Student: What is the target?

Tutor: A PqqA binding protein from Hyphomicrobiales, possibly just one domain of it. The site is a largely helical surface mixing hydrophobic and acidic side chains.

Student: Here is the target sequence: MSGEAPPLSPAVVPRLPRGVRFSRDEARGRFVLLAPERILEPDEIAVEILRRIDGEATLGEIVDQLARDFAAPREEVAADVEEFLRGLNEKGMIEL

And the starting nanobody, numbered sequentially along its chain: QVQLVESGGGLVQAGGSLRLSCVVSGSTFSGYEIGWYRQAPGKQRELVAAIAAFGRTEYVDSVKGRFTISKDNAKKTVYLQMNSLKPEDTADYFCNLRDDFFGKDEVWGQGTQVTVSS

Here is the predicted structure of the unmutated complex.
């Protein structure tokens, strides 16, 4: 029997760990997520989530901003953001 | 492993309706673009409708106003409601999951046949 992970607290403040950077690749005109052993190229949605990860905004605030900015249903935005953060956390590329 | 299972196809008279379901299992559902594609015999597979992260939808012109894509995050299911069906809608319908935030990985279902008779 496998269980689903519990929802992340809306009070959590995501931040990039030391050695991980979200940066613009000026030569290619796109964003990258840089880590010690690899470079990841986020898609358009991942970029928009990463833009709002500043080490100060809570998950709840990030979801509110995205739902407003994209005129999107908050529940769907929350599910997508949480899934993104869990995926990054499994990769060791975000601290929650 | 991510798996996609389509259902809801069948034989229907022109003007009728069908609702296709695509159940996603394995790992992740949120954050992906999930789409319905179709392929008639001897033709290339074409996009019918897609629902992206944050709920944005896209449709091929020939189905606009007749088909509606939607999703249920709790059930990890994407639906295609097909109304006012026409014989040219006859095809094998496939659901597709793409983009894992960092790449172009794709997963396809096995397909479900829709036959629209006149």
């Amino acid at each position: 029997m496998s269980g689903e992970a519990p929802p992340l607290s809306p009070a959590v403040v995501p931040r990039l760990p030391r050695g991980v950077r979200f940066s613009r690749d000026e030569a290619r005109g796109r964003f990258v997520l840089l880590a010690p052993e690899r470079i990841l190229e986020p898609d358009e949605i991942a970029v928009e989530i990463l833009r709002r990860i500043d080490g100060e905004a809570t998950l709840g605030e990030i979801v509110d901003q995205l739902a407003r900015d994209f005129a999107a249903p908050r529940e769907e935005v929350a599910a997508d953001v949480e899934e993104f953060l869990r995926g990054l956390n499994e990769k060791g590329m975000i601290e929650l | 492993q991510v798996q996609l299972v389509e259902s809801g196809g069948g034989l229907v008279q022109a003007g009728g309706s069908l609702r296709l379901s695509c159940v996603v299992s394995g790992s992740t559902f949120s954050g992906y673009e999930i789409g319905w594609y179709r392929q008639a015999p001897g033709k290339q597979r074409e996009l019918v409708a897609a629902i992206a992260a944050f709920g944005r939808t896209e449709y091929v012109d020939s189905v606009k106003g007749r088909f509606t894509i939607s999703k249920d995050n709790a059930k990890k299911t994407v639906y295609l409601q097909m109304n006012s069906l026409k014989p040219e809608d006859t095809a094998d319908y496939f659901c597709n999951l793409r983009d894992d935030f960092f790449g172009k990985d794709e997963v396809w279902g096995q397909g479900t046949q829709v036959t629209v008779s006149s």

Tutor: That nanobody has no reliable predicted pose. Every structure and change in binding here is computed, not measured. Each variant is compared with the template, the best design so far. Swaps are in the binder, and the residues they contact are the target's.

Student: If I introduce T28N in CDR1 with F101R and F102T in CDR3, does binding go down?

Tutor: Yes, it is predicted to drop. Neither design docks convincingly, so contacts can't explain why.

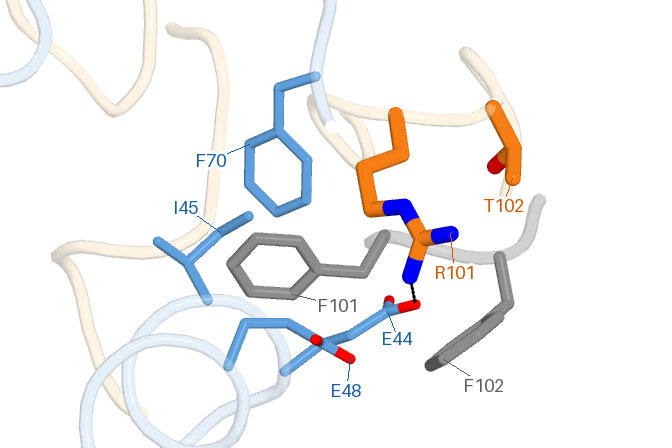
F101R and F102T near target I45 and F70, with the old binder overlaid on the new pose; old side chains are gray, new ones orange and target residues blue. In every panel, a dashed line is a polar contact in that particular model; the text counts only contacts that most of the models share.

Student: Are T28H, D100A and, in CDR2, G55K together a neutral change?

Tutor: No, the predicted benefit is large, and this becomes the template. A clear pose appears: H28 rests against E83, K55 against E76, and A100 grazes D43. Removing a negative charge and adding a positive one plausibly suits this acidic surface, though no single swap can take the credit.

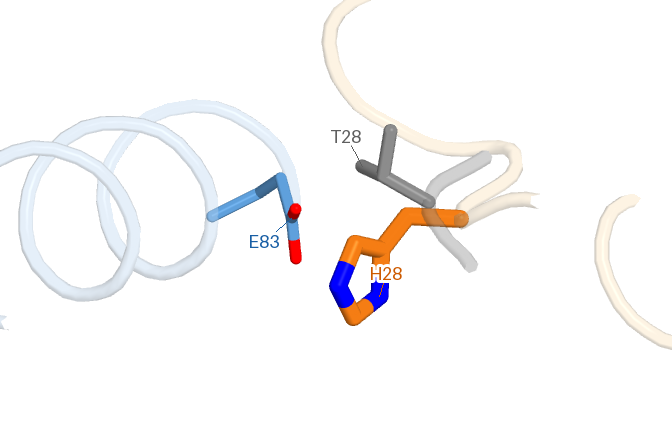
T28H beside target E83.

Student: How do S30I, F54G and R56F change affinity?

Tutor: They probably lower it sharply, and the pose becomes uncertain. In the template, S30 touches E83 and R56 brushes I45, while F54 nestles among I45, I49, L66, F70, V77, D80 and V81, its backbone hydrogen-bonding to D80. Glycine would empty that mostly hydrophobic pocket, making F54G the main suspect.

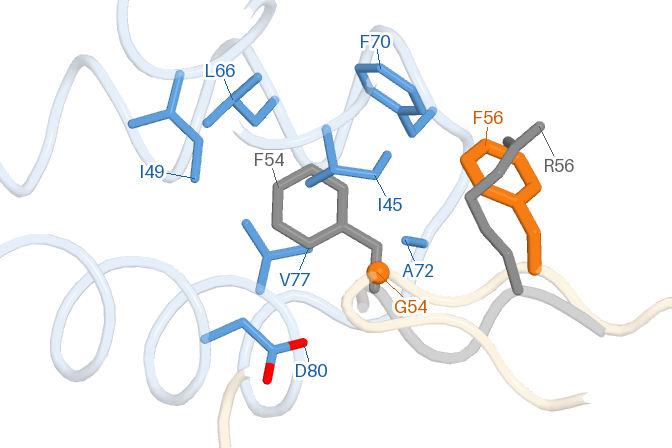
F54G and R56F overlaid on the template's pose, near target I45, L66 and F70.

Student: If I introduce F54H and F102V, does binding go down?

Tutor: Yes, the prediction drops steeply, with no dependable pose. Histidine is more polar than the F54 pocket likely prefers, and valine offers less surface to the patch F102 covers: L40, E41, P42, F84 and L88. Either could be responsible.

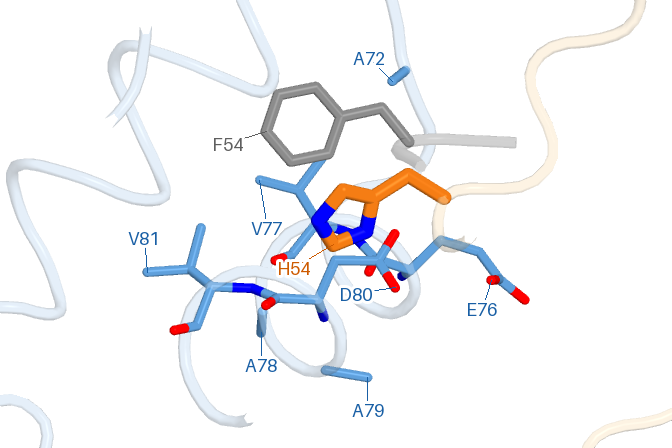
F54H overlaid on the template's pose, near target V77, D80 and V81.

Student: Is F102W neutral for binding?

Tutor: No, it is predicted to help, and it joins the template. Tryptophan meets the same residues as phenylalanine, so its larger ring system presumably covers that patch more fully.

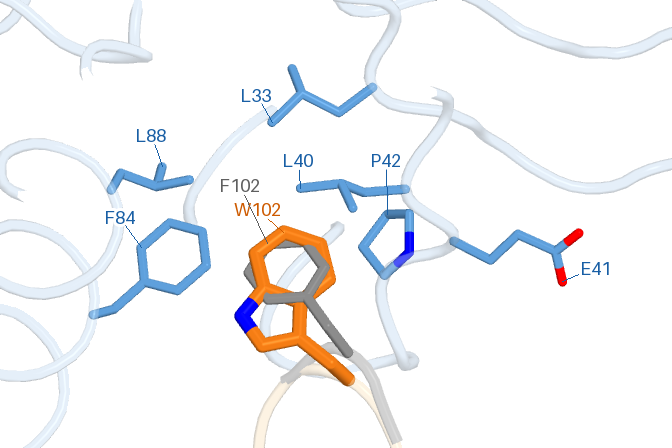
F102W with target L40, P42, F84 and L88.

Student: How does R56F alone change affinity?

Tutor: It probably leaves it about unchanged, so R56 stays. Arginine lies against I45, whereas phenylalanine lies against F70, apparently an even trade of hydrophobic contacts.

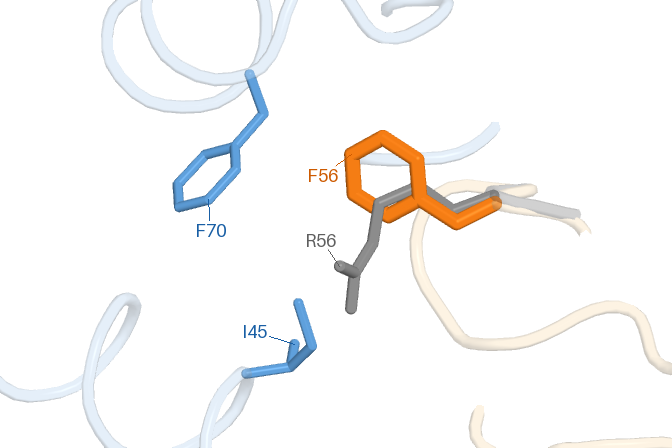
R56F with target I45 and F70.

Student: If I introduce S30N and F101R, does binding go down?

Tutor: Yes, it falls far in the model. Position 30 touches A79 either way. But F101 sits against I45, A46, I49, D80 and F84 and makes a backbone-to-backbone hydrogen bond with D43. Arginine keeps only contact with D43 and F84, suggesting that positive charge can't replace the ring here, even with acids nearby.

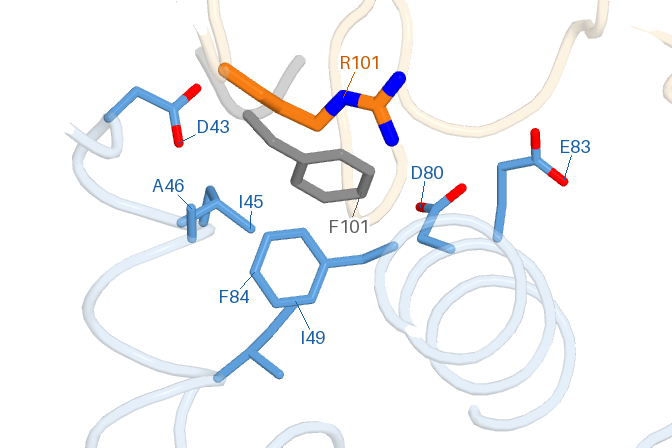
F101R with target D43, I45, I49 and F84.

Student: Is F101V a neutral change?

Tutor: No, it is predicted to be very detrimental, and the binder has no settled pose. Valine is hydrophobic too, but likely too short to span from I45 to F84.

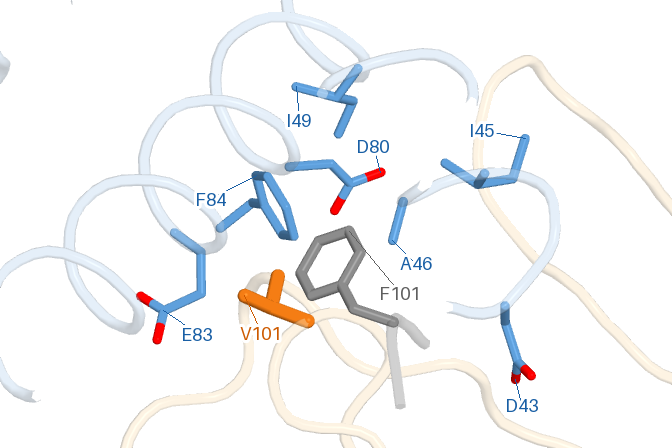
F101V overlaid on the template's pose, near target I45, A46 and F84.

Student: How do H28T and A52L change affinity?

Tutor: They probably raise it, and both enter the template. H28 gives up its packing and hydrogen bond with E83, and the restored threonine only skims G3. CDR2 position 52 makes no lasting target contact before or after, so the contacts don't explain the gain.

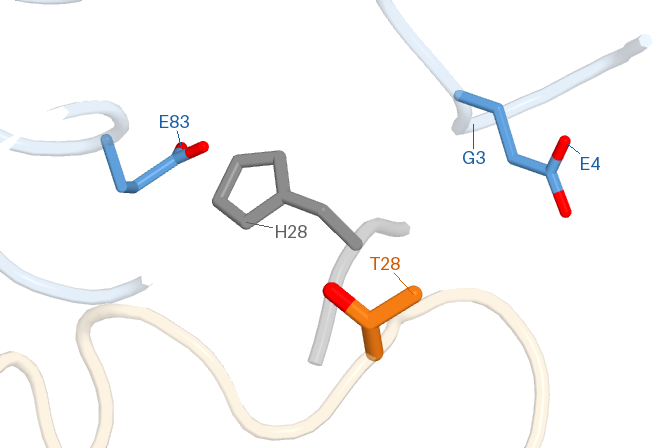
H28T with target G3, E4 and E83.

Student: If I introduce A100M, does binding go down?

Tutor: No, it is expected to hold steady, and A100 stays. Alanine lightly touches D43 and I45, while methionine reaches D80. Meanwhile, binder S30 loses A79, binder F54 loses V81, and binder G31 loses its backbone hydrogen bond to D80. Gain and losses may cancel.

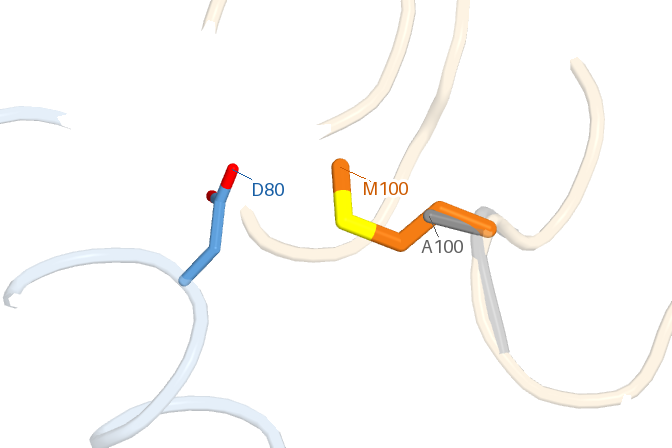
A100M beside target D80.

Student: Are F54V and F101M neutral together?

Tutor: No, the computed harm is large, and no trustworthy pose remains. Both stay hydrophobic, but F54's pocket and F101's surface, which now includes E83, each lose a flat ring. Shape seems to matter, though the two effects can't be separated.

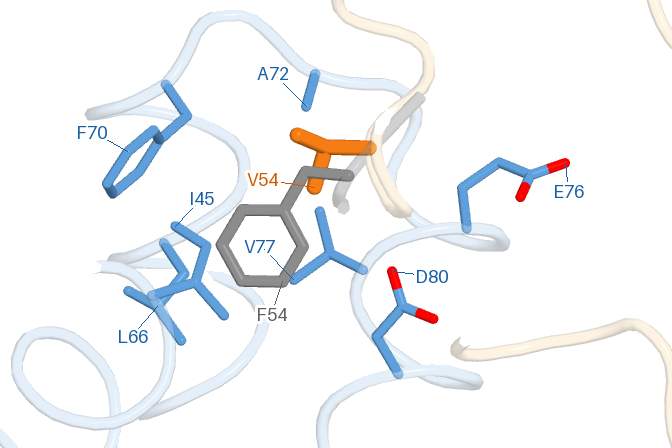
F54V overlaid on the template's pose, near target I45, L66, F70 and V77.

Student: How do F54P, F101W and W102F change affinity?

Tutor: They probably lower it greatly, leaving the pose unresolved. Proline shrinks the side chain in F54's pocket and constrains a backbone that bonds to D80. Tryptophan may crowd position 101, and W102F undoes an earlier gain. All three could contribute.

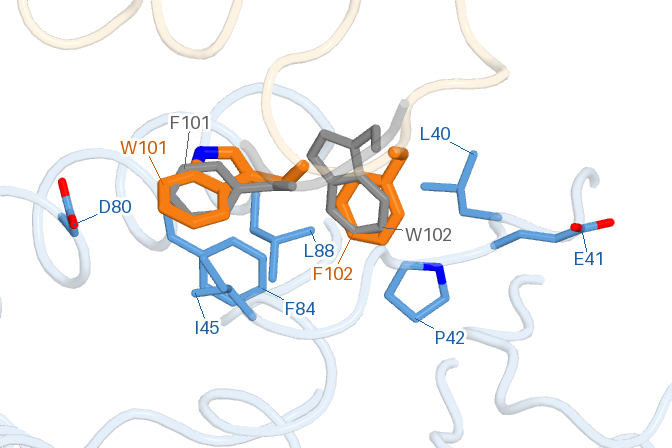
F101W and W102F with target L40, I45, F84 and L88.

Student: If I introduce F29G and S30G, does binding go down?

Tutor: Yes, a heavy drop is predicted. Position 29 has no steady target contact either way, and position 30 trades A79 for a faint touch on E83. Binder G31 loses its bond to D80, and framework K71 and N73 lose their salt bridge and hydrogen bond to E76. Binder E33 also approaches the like-charged D43. Perhaps the glycines loosen CDR1 and shift the whole binder.

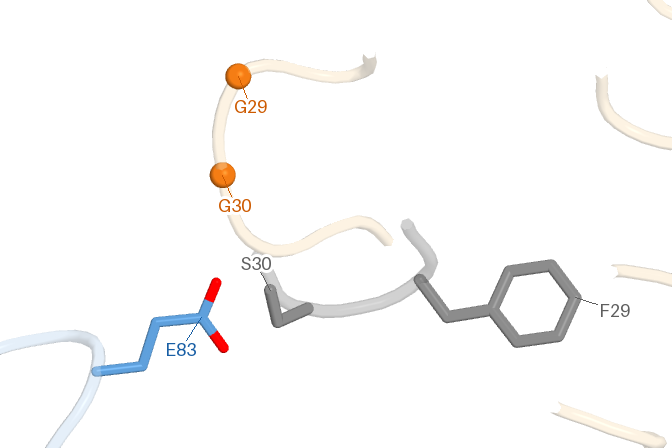
F29G and S30G near target E83, with the old binder overlaid on the new pose.

Student: Are A100H and W102L neutral together?

Tutor: No, they are strongly detrimental in the model. H100 presses on D43, but L102 keeps only L40 from tryptophan's patch and adds K91. Binder S30, R56 and F101 lose A79, F70 and E83 respectively. Poorer coverage of the patch is a plausible cause.

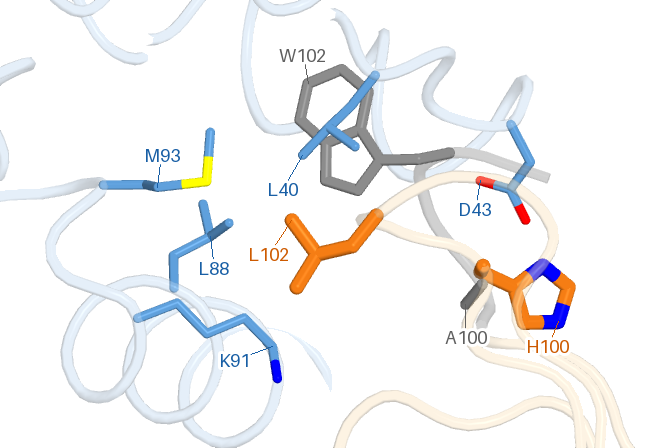
A100H and W102L near target L40, D43 and K91, with the old binder overlaid on the new pose.

Student: How does F101G change affinity?

Tutor: It probably lowers it drastically, and the model finds no convincing pose. Glycine could in principle still bond to D43 through its backbone, so the ring's packing appears to be what holds the loop in place.

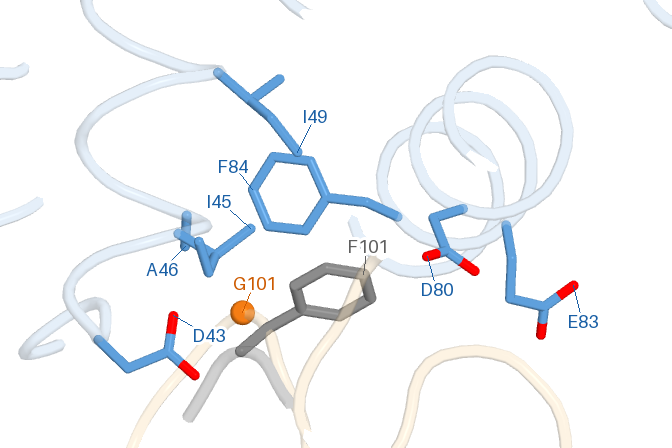
F101G with target D43, I45, A46 and F84.

Student: If I introduce W102L alone, does binding go down?

Tutor: Yes, the predicted drop is large. Leucine keeps L40, P42 and F84 and adds K91, but misses E41 and L88. Binder S30 and G31 lose A79 and D80, binder R56 moves from F70 to I45, and binder E33 nears D43. A broad aromatic at 102 seems to steady the entire interface.

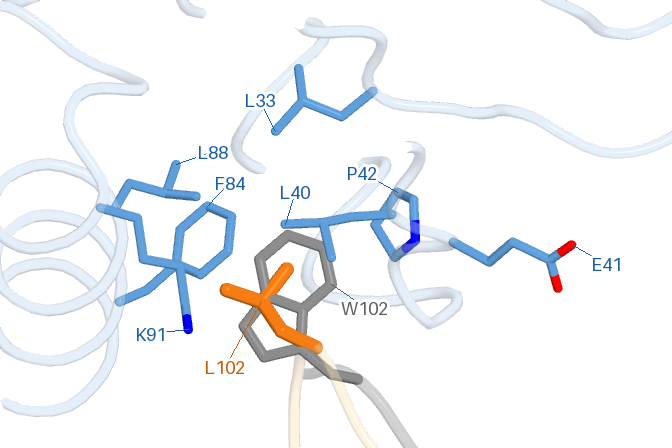
W102L with target L40, F84, L88 and K91.

Student: Is R56K a neutral change?

Tutor: No, it is predicted to hurt badly. This template's R56 leans on F70, while lysine finds no stable contact. Since phenylalanine was tolerated, a flat group may matter more than charge, although one lost contact hardly explains so large an effect.

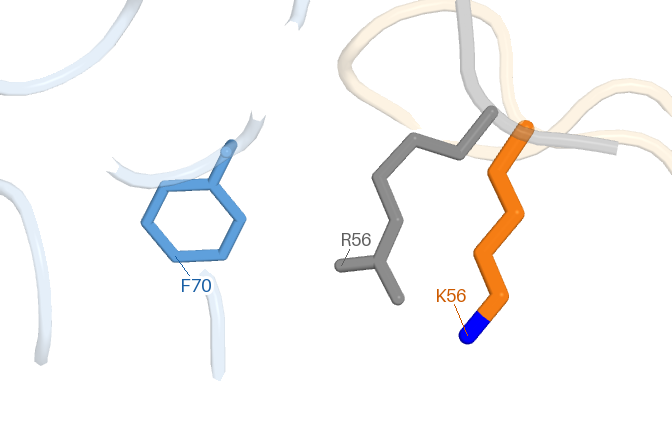
R56K beside target F70.

Student: How does S30A change affinity?

Tutor: It probably raises it, so it is carried forward. Both residues touch A79. Dropping the hydroxyl may make a better match for that nonpolar methyl group.

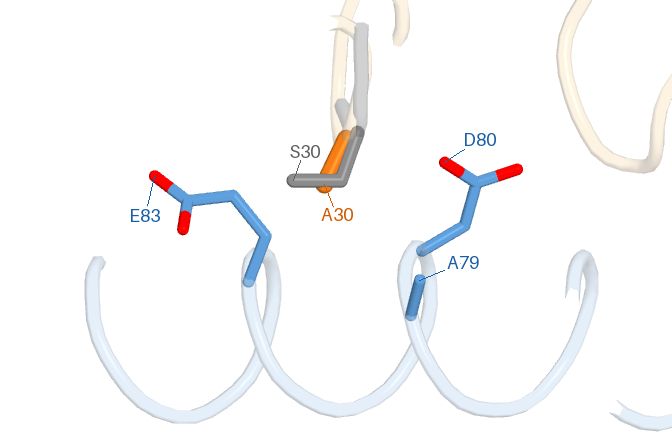
S30A with target A79, D80 and E83.

Student: Which design is best overall?

Tutor: The one carrying S30A, A52L, G55K, D100A and F102W. It has a confident modelled interface and is predicted to bind far better than the start: QVQLVESGGGLVQAGGSLRLSCVVSGSTFAGYEIGWYRQAPGKQRELVAAILAFKRTEYVDSVKGRFTISKDNAKKTVYLQMNSLKPEDTADYFCNLRDAFWGKDEVWGQGTQVTVSS

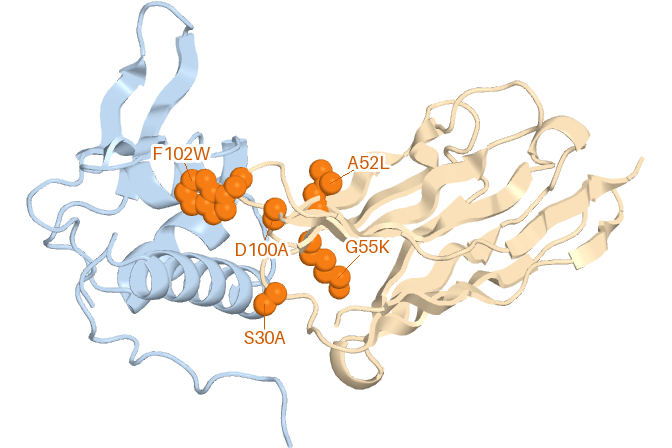
The final complex, with the target pale blue, the binder pale orange and side chains that differ from the start as orange spheres.

Student: So what does this target want from a binder?

Tutor: The predictions favor three aromatic anchors: F54 in the pocket lined by I45, I49, L66, F70, V77 and V81; F101 across I45, A46 and F84; and W102 over L40, P42, F84 and L88. Around them, the target's acids take polar partners. The backbones of binder G31 and F54 bond to D80, those of F101 and G103 bond to D43, and binder K55, K71 and N73 meet E76.

They also favor alanine at binder position 30, arginine or phenylalanine at 56, and an uncharged residue at 100, though that last preference is never isolated. They weigh against smaller or polar replacements for the anchors, lysine at 56, and paired glycines at 29 and 30.